Interviewer: The target is an Arc-like DNA binding domain-containing protein from Lactobacillaceae.

Target sequence: MAEDKKKFLLRLDQDLYDHLSETAQQKNRSINAHIEHILEESVKGKSFEQRQITGQVVNGKDIDQNTGLVQVRGIYYRYLTSDNSLAEEAAQYAIVDAVGNILTLRKI

Starting minibinder: HLLNGFSVPELLYMQVFGQMLAEEYGVSEDEGVERYIEANFSPSEVRVMRAMWRRRKAEKLAAAQN

In silico complex, binder last:
Amino acid sequence: MAEDKKKFLLRLDQDLYDHLSETAQQKNRSINAHIEHILEESVKGKSFEQRQITGQVVNGKDIDQNTGLVQVRGIYYRYLTSDNSLAEEAAQYAIVDAVGNILTLRKI
Amino acid sequence: HLLNGFSVPELLYMQVFGQMLAEEYGVSEDEGVERYIEANFSPSEVRVMRAMWRRRKAEKLAAAQN
């Protein structure tokens, strides 16, 4: 019921708001409904079997700077590092995002 | 899509729960976010995420001064 919802003001950085708004529009949701959906998925998305590629860890040895590819479970993806650093063979990276065939890696 | 290395859901969680923590404990929203990070991630993840958050803040401050 609508009266069972708590109301409070959020202050979001403009760049975050813009991306949320674009995605909400693409999914035919109001911005409020879209934010609520994302927050609900945080609670539900802890199942190991429901994990996509995001959240996996790759070793720097599996990253090829010359080709710009990283191998994850036998599949090659393009990658970006979150801080724009070069991939280090001795380091480990978390996959923090995946858009199409492009992964974003965050050094651990 | 990433914003300063954070996914959209990660950044949304940080801002939502950071603001809730700031209100509850009477601290700045920035301090609320740092407390959220410390409470919800392993020590190695916390180090990385705090560095990323502080870099994002510095970039936004620099942009506001220009």

Designer: Every structure and binding verdict here comes from computation, not measurement.

Interviewer: The first step swaps two binder residues. Briefly: Y13R with E45Q, and binding?

Designer: The pair improves predicted binding, and this becomes the running best. The starting design has no reliable placement on the target. Now binder Q45, in helix 3, hydrogen-bonds to the backbone of target G68 and rests against L69 and R78. Binder R13, in helix 1, only grazes target L39, S42 and N101. The glutamine looks more involved, but the credit is inseparable.

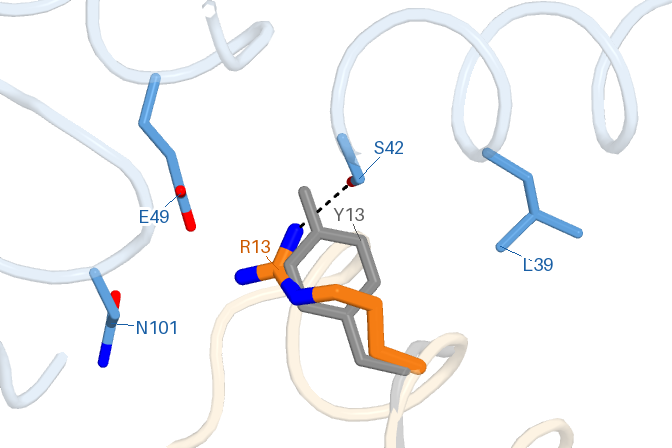
Y13R near target L39, S42, E49 and N101, with the old binder overlaid on the new pose, the old side chain gray, the new one orange and target residues blue. Throughout, dashed lines are the polar contacts of just the one model drawn; some don't hold up in repeat predictions, and the text doesn't count them.

Interviewer: What's the effect of L3F with F41G?

Designer: Positive, by prediction, so both loop swaps carry forward. Binder L3 touches target D15 and H19, and the larger phenylalanine also reaches L16. Binder G41 gives up most of the old ring's contact with target R78. Wider nonpolar coverage at position 3 may outweigh that loss, though neither swap is tested alone.

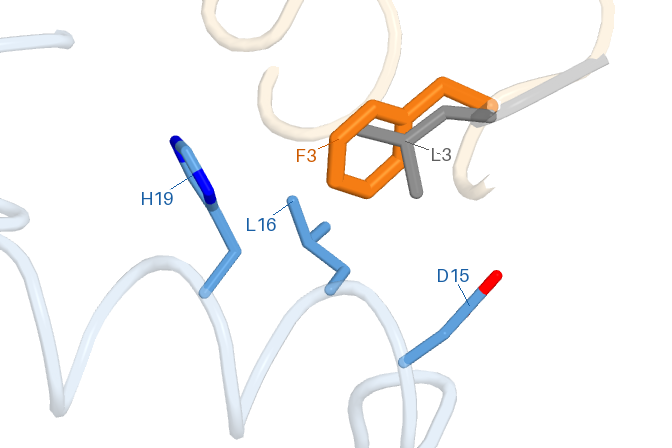
L3F beside target D15, L16 and H19.

Interviewer: Your verdict on S42I with S44Y: a help, a hindrance, or neither?

Designer: A predicted hindrance, so the running best stays. Binder position 42 makes no lasting contact either way. Binder S44, in helix 3, sits against target T67 and hydrogen-bonds to its backbone, and tyrosine loses both contacts. That suggests the spot suits a short polar side chain.

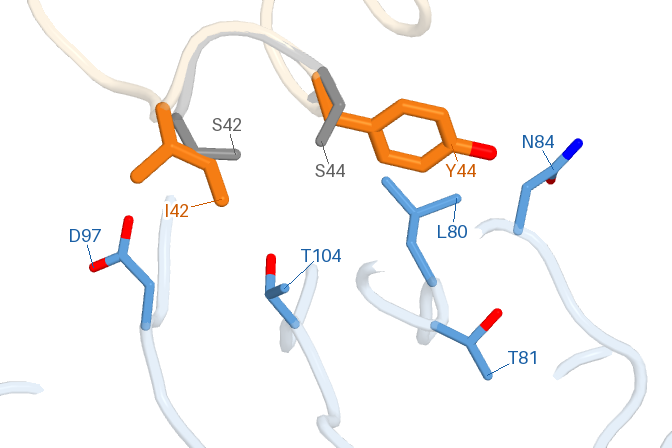
S44Y and S42I, with the old binder overlaid on the new pose, near target L80, T81, N84, D97 and T104.

Interviewer: Is binding worse or better with K60Y?

Designer: Worse, as modelled, so lysine stays. Binder K60, in helix 3, touches target D13 and forms a salt bridge with D15. Tyrosine touches both and hydrogen-bonds to the backbone of target Q14, but the charge pairing disappears and the binder shifts. This acidic patch seems to prefer a positive partner.

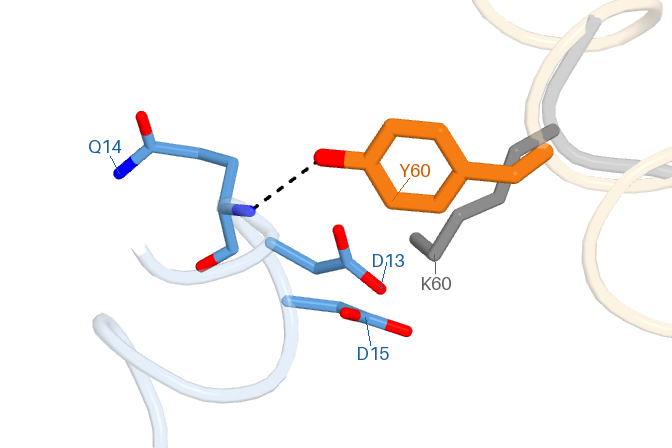
K60Y near target D13, Q14 and D15, with the old binder overlaid on the new pose.

Interviewer: Does Q19Y with N40V weaken the interaction?

Designer: Yes, it weakens the predicted interaction, and both are dropped. Binder Q19, in helix 1, lies against target L10 and R11 and hydrogen-bonds to the R11 backbone. Tyrosine still touches R11 but bonds to target D13 instead. In the binder's loop, V40 loses the backbone hydrogen bond that N40 makes to target R78. The pose moves, and either swap could be responsible.

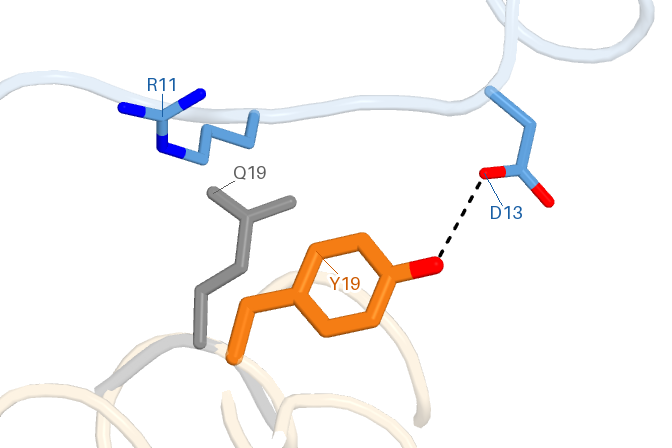
Q19Y near target R11 and D13, with the old binder overlaid on the new pose.

Interviewer: Briefly: L11K with N40Q, and binding?

Designer: No real effect is predicted, so the running best stands. In helix 1, binder K11 keeps leucine's contact with target L16 and adds salt bridges to D13 and D15. Binder position 40 trades its bond to target R78 for one to K46. Gains and losses may cancel, so extra salt bridges don't guarantee progress.

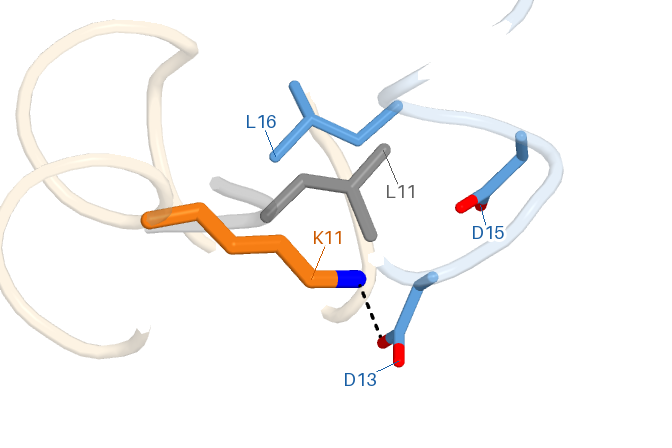
L11K beside target D13, D15 and L16.

Interviewer: What's the effect of Q19F?

Designer: Strongly negative in the prediction, and it isn't kept. The binder no longer has a dependable pose, so there are no new contacts to read. Phenylalanine cannot reproduce glutamine's hydrogen bond to the backbone of target R11. Together with the tyrosine result, that suggests this position favors a slim polar group over a ring.

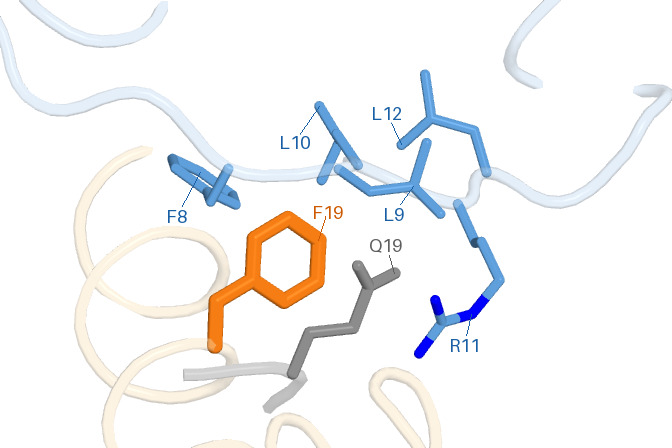
Q19F overlaid on the earlier pose, near target F8, L9, L10, R11 and L12.

Interviewer: Is R13F a help, a hindrance, or neither?

Designer: A hindrance to computed binding, so arginine stays. In the running best, binder R13 hydrogen-bonds to target S42. Phenylalanine replaces that bond with packing against target L39, S42 and V43. The polar contact appears to be worth more here than added hydrophobic surface.

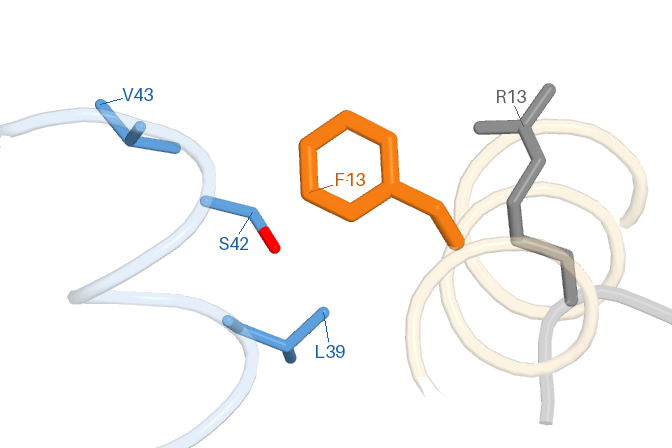
R13F beside target L39, S42 and V43.

Interviewer: Is binding worse or better with G5F and M52W?

Designer: Far worse, by prediction, and neither is kept. Binder G5, in a loop, makes a backbone-to-backbone hydrogen bond with target Y76, while binder M52, in helix 3, leans on that same tyrosine. With both enlarged, no trustworthy pose emerges. Crowding around Y76 is plausible, but the step cannot say which swap does the damage.

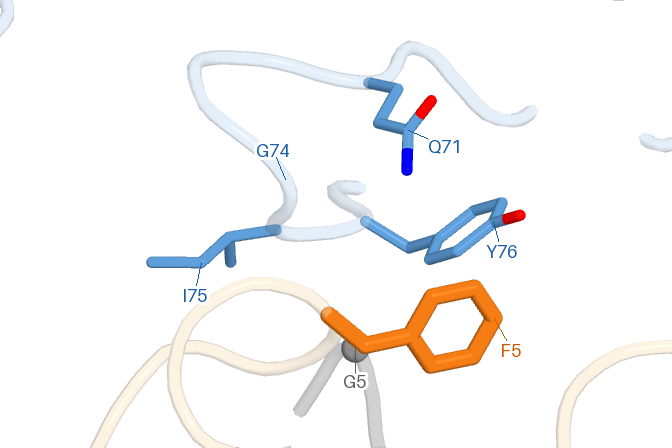
G5F overlaid on the earlier pose, near target Q71, G74, I75 and Y76.

Interviewer: Does L2V with K57R weaken the interaction?

Designer: No, the modelled interaction tightens, giving a new running best. Binder K57, in helix 3, only brushes target D13, whereas arginine forms a salt bridge with it. Binder loop position 2 stays marginal, skimming target D15 and H19 as leucine and just D15 as valine. Arginine's longer reach is a likely explanation, though the swaps aren't separated.

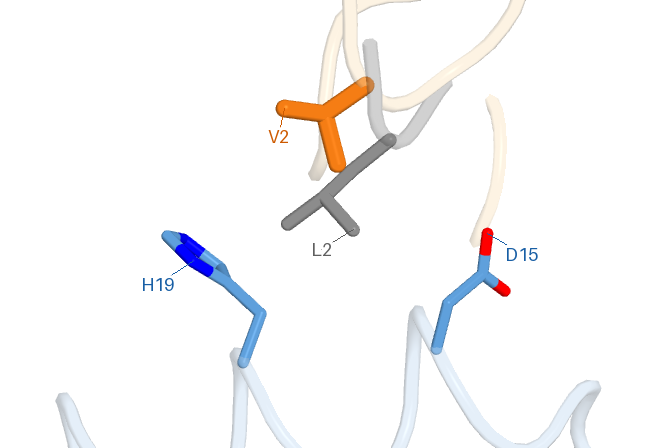
L2V beside target D15 and H19.

Interviewer: Briefly: E10Y and binding?

Designer: It impairs predicted binding, so glutamate stays. This helix 1 position touches target N101 either way. Elsewhere, binder V16 loses target L39 while binder M49 gains target L69. The contacts don't clearly explain the decline.

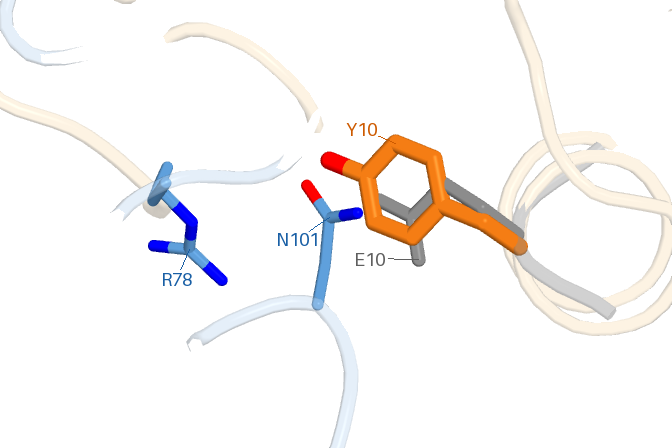
E10Y beside target R78 and N101.

Interviewer: What's the effect of V8M?

Designer: Positive, as computed, and it joins the running best. Binder V8, in helix 1, reaches only target H19. Methionine keeps that contact and extends to target L20, I38 and F48. Its long, flexible side chain probably fills a hydrophobic space that valine leaves open. With a single swap, the credit is clear.

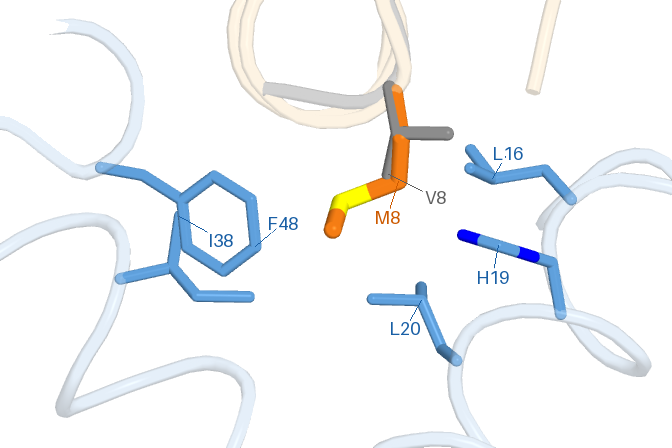
V8M among target L16, H19, L20, I38 and F48.

Interviewer: Could you give me your verdict on R56D?

Designer: A large hindrance in the prediction, so it is discarded. Binder R56, in helix 3, forms salt bridges with target D13 and D15. Aspartate removes both and puts a negative charge near D13. The binder shifts, and its G5 loses the backbone bond to target Y76. Turning attraction into repulsion seems to unsettle the wider interface.

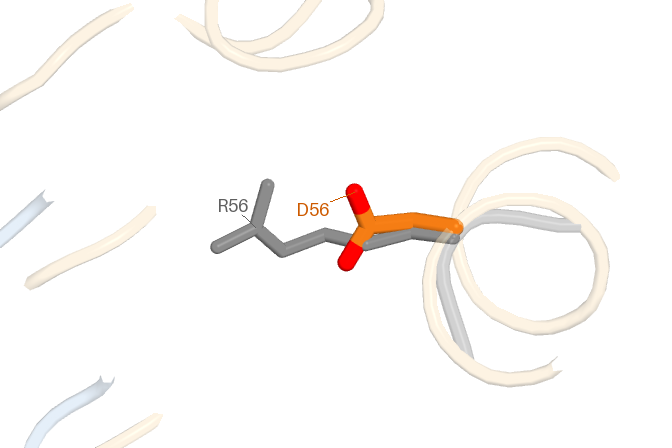
R56D, with the old binder overlaid on the new pose and no target residue near enough to draw.

Interviewer: Is binding worse or better with R13L?

Designer: Worse, the prediction says, and arginine remains. By now binder R13 has a salt bridge to target E49 as well as its hydrogen bond to target S42. Leucine merely rests against that serine. As with phenylalanine, nonpolar contact apparently cannot replace those polar links.

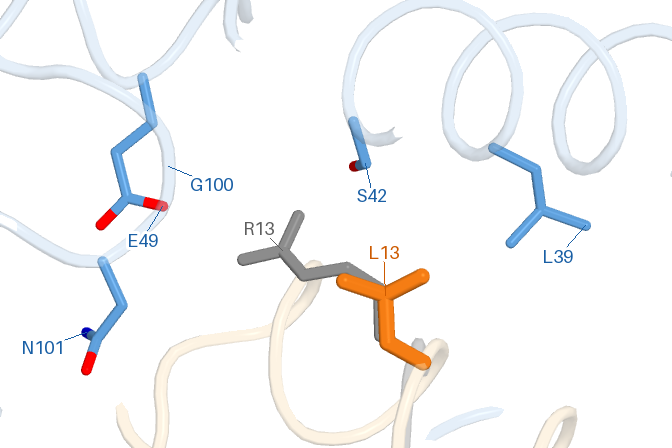
R13L near target L39, S42, E49, G100 and N101.

Interviewer: Does L12I weaken the interaction?

Designer: Yes, it is expected to, so leucine stays. Binder L12, in helix 1, nestles among target L12, L20, I35, I38 and L39. Isoleucine reaches only target L16 and L20. The two are the same size, but isoleucine branches nearer the backbone, so shape probably matters in this pocket as well as hydrophobicity.

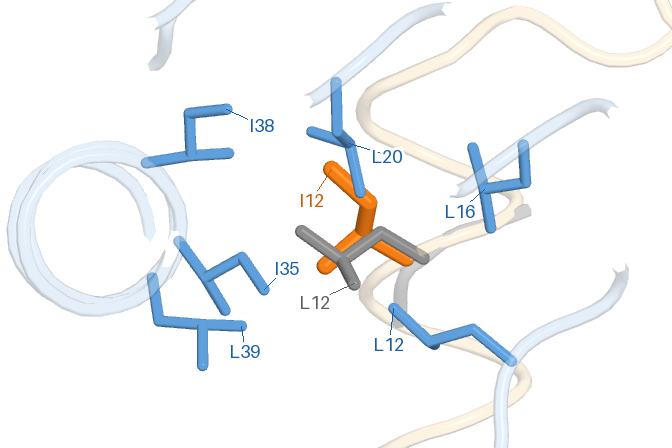
Binder L12I among target L12, L16, L20, I35, I38 and L39.

Interviewer: Briefly: G5L with R13Y, and binding?

Designer: The pair greatly impairs predicted binding and is dropped. No reliable placement remains. Leucine may crowd the close approach of binder G5 to the backbone of target Y76, and tyrosine cannot keep arginine's salt bridge to target E49. Both readings fit earlier steps, though the glycine is never changed alone.

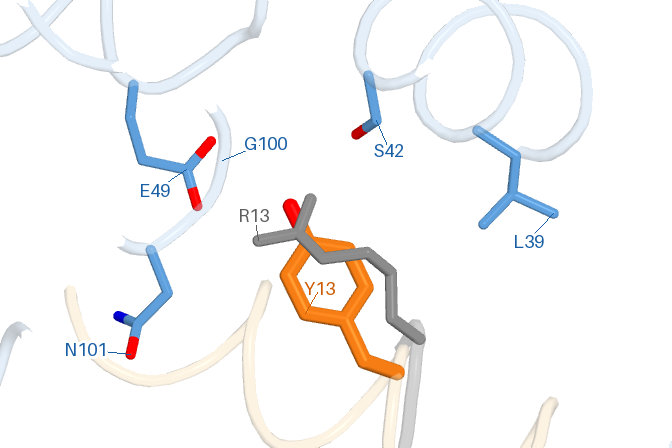
R13Y overlaid on the earlier pose, near target L39, S42, E49, G100 and N101.

Interviewer: What's the effect of F3N with S42Y?

Designer: Strongly negative, as modelled, so neither carries forward. Binder F3 covers target D15, L16 and H19, while asparagine hardly reaches D15. Nearby, binder H1 loses target H19, and binder V2 and S7 lose target I75. Binder S42 only skims target T67, whereas tyrosine lies against target L80, D97 and V99. That new patch apparently fails to offset the loosened N-terminal loop, or may itself contribute to the harm.

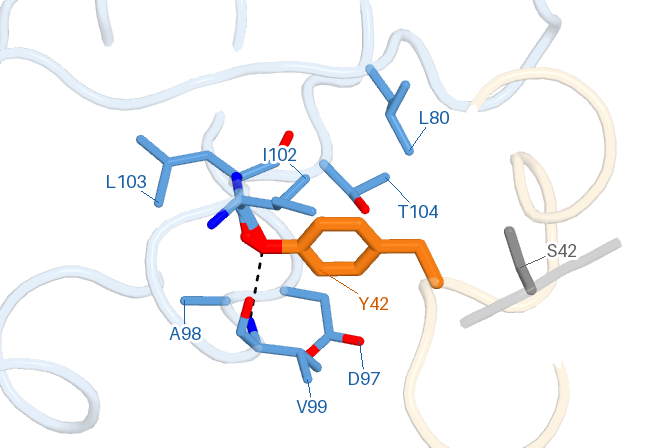
Binder S42Y near target L80, D97, V99 and I102, with the old binder overlaid on the new pose.

Interviewer: Is F6H with Q15N a help, a hindrance, or neither?

Designer: A large predicted hindrance, and the running best holds. Binder Q15, in helix 1, touches target L12 and hydrogen-bonds to both the backbone and side chain of target D13. Asparagine keeps only the L12 contact, probably because it is one carbon shorter. Binder loop position 6 loses its faint contact with target I75. The pose also shifts, breaking the bond between binder G5 and target Y76, and either swap may contribute.

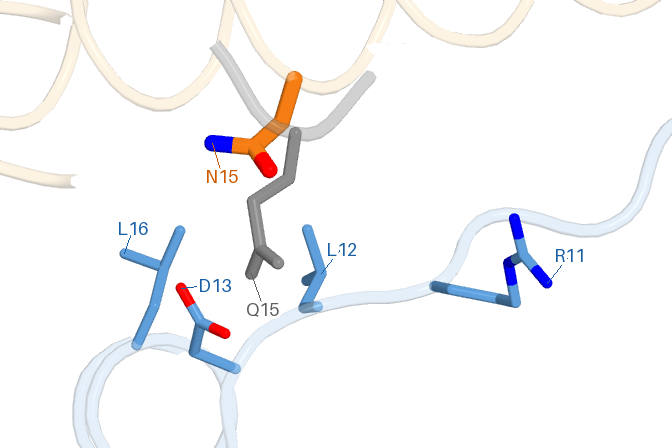
Q15N beside target R11, L12, D13 and L16.

Interviewer: Which design comes out best overall?

Designer: The one carrying L2V, L3F, V8M, Y13R, F41G, E45Q and K57R. It is predicted to bind far better than the start, with a confidently modelled interface.

Its sequence: HVFNGFSMPELLRMQVFGQMLAEEYGVSEDEGVERYIEANGSPSQVRVMRAMWRRRRAEKLAAAQN

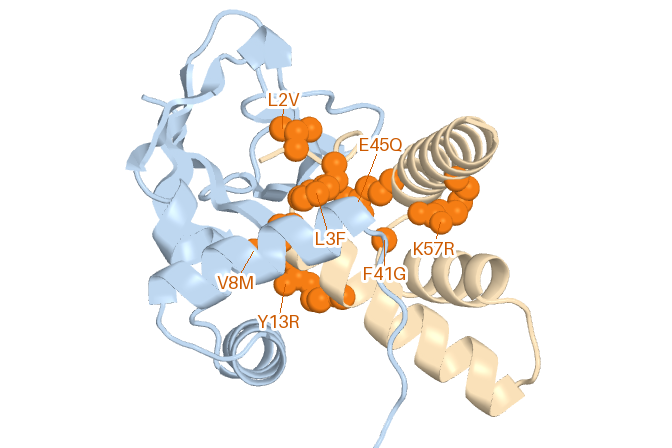
The final complex, with the target pale blue, the binder pale orange and side chains that differ from the start as orange spheres.

Interviewer: So what does this target want from a binder?

Designer: The predictions favor a well-fitted hydrophobic center: leucine at binder position 12 and methionine at 8, against the target surface around L20 and I38, with phenylalanine at 3 over target L16 and H19.

Around it, they favor positive side chains at binder positions 56, 57 and 60, facing target D13 and D15, and arginine at 13 for target S42 and E49. Glutamines at binder positions 15, 19 and 45 supply hydrogen bonds to target D13, R11 and G68, respectively. Small residues appear to suit the close approaches, with binder G5 at target Y76 and binder S44 at target T67.

They disfavor negative charge at binder position 56, rings at 19, nonpolar replacements at 13 and isoleucine at 12. From paired swaps, and so less certainly, they also warn against bulk at 5, 44 or 52, a small polar residue at 3 and a shorter side chain at 15.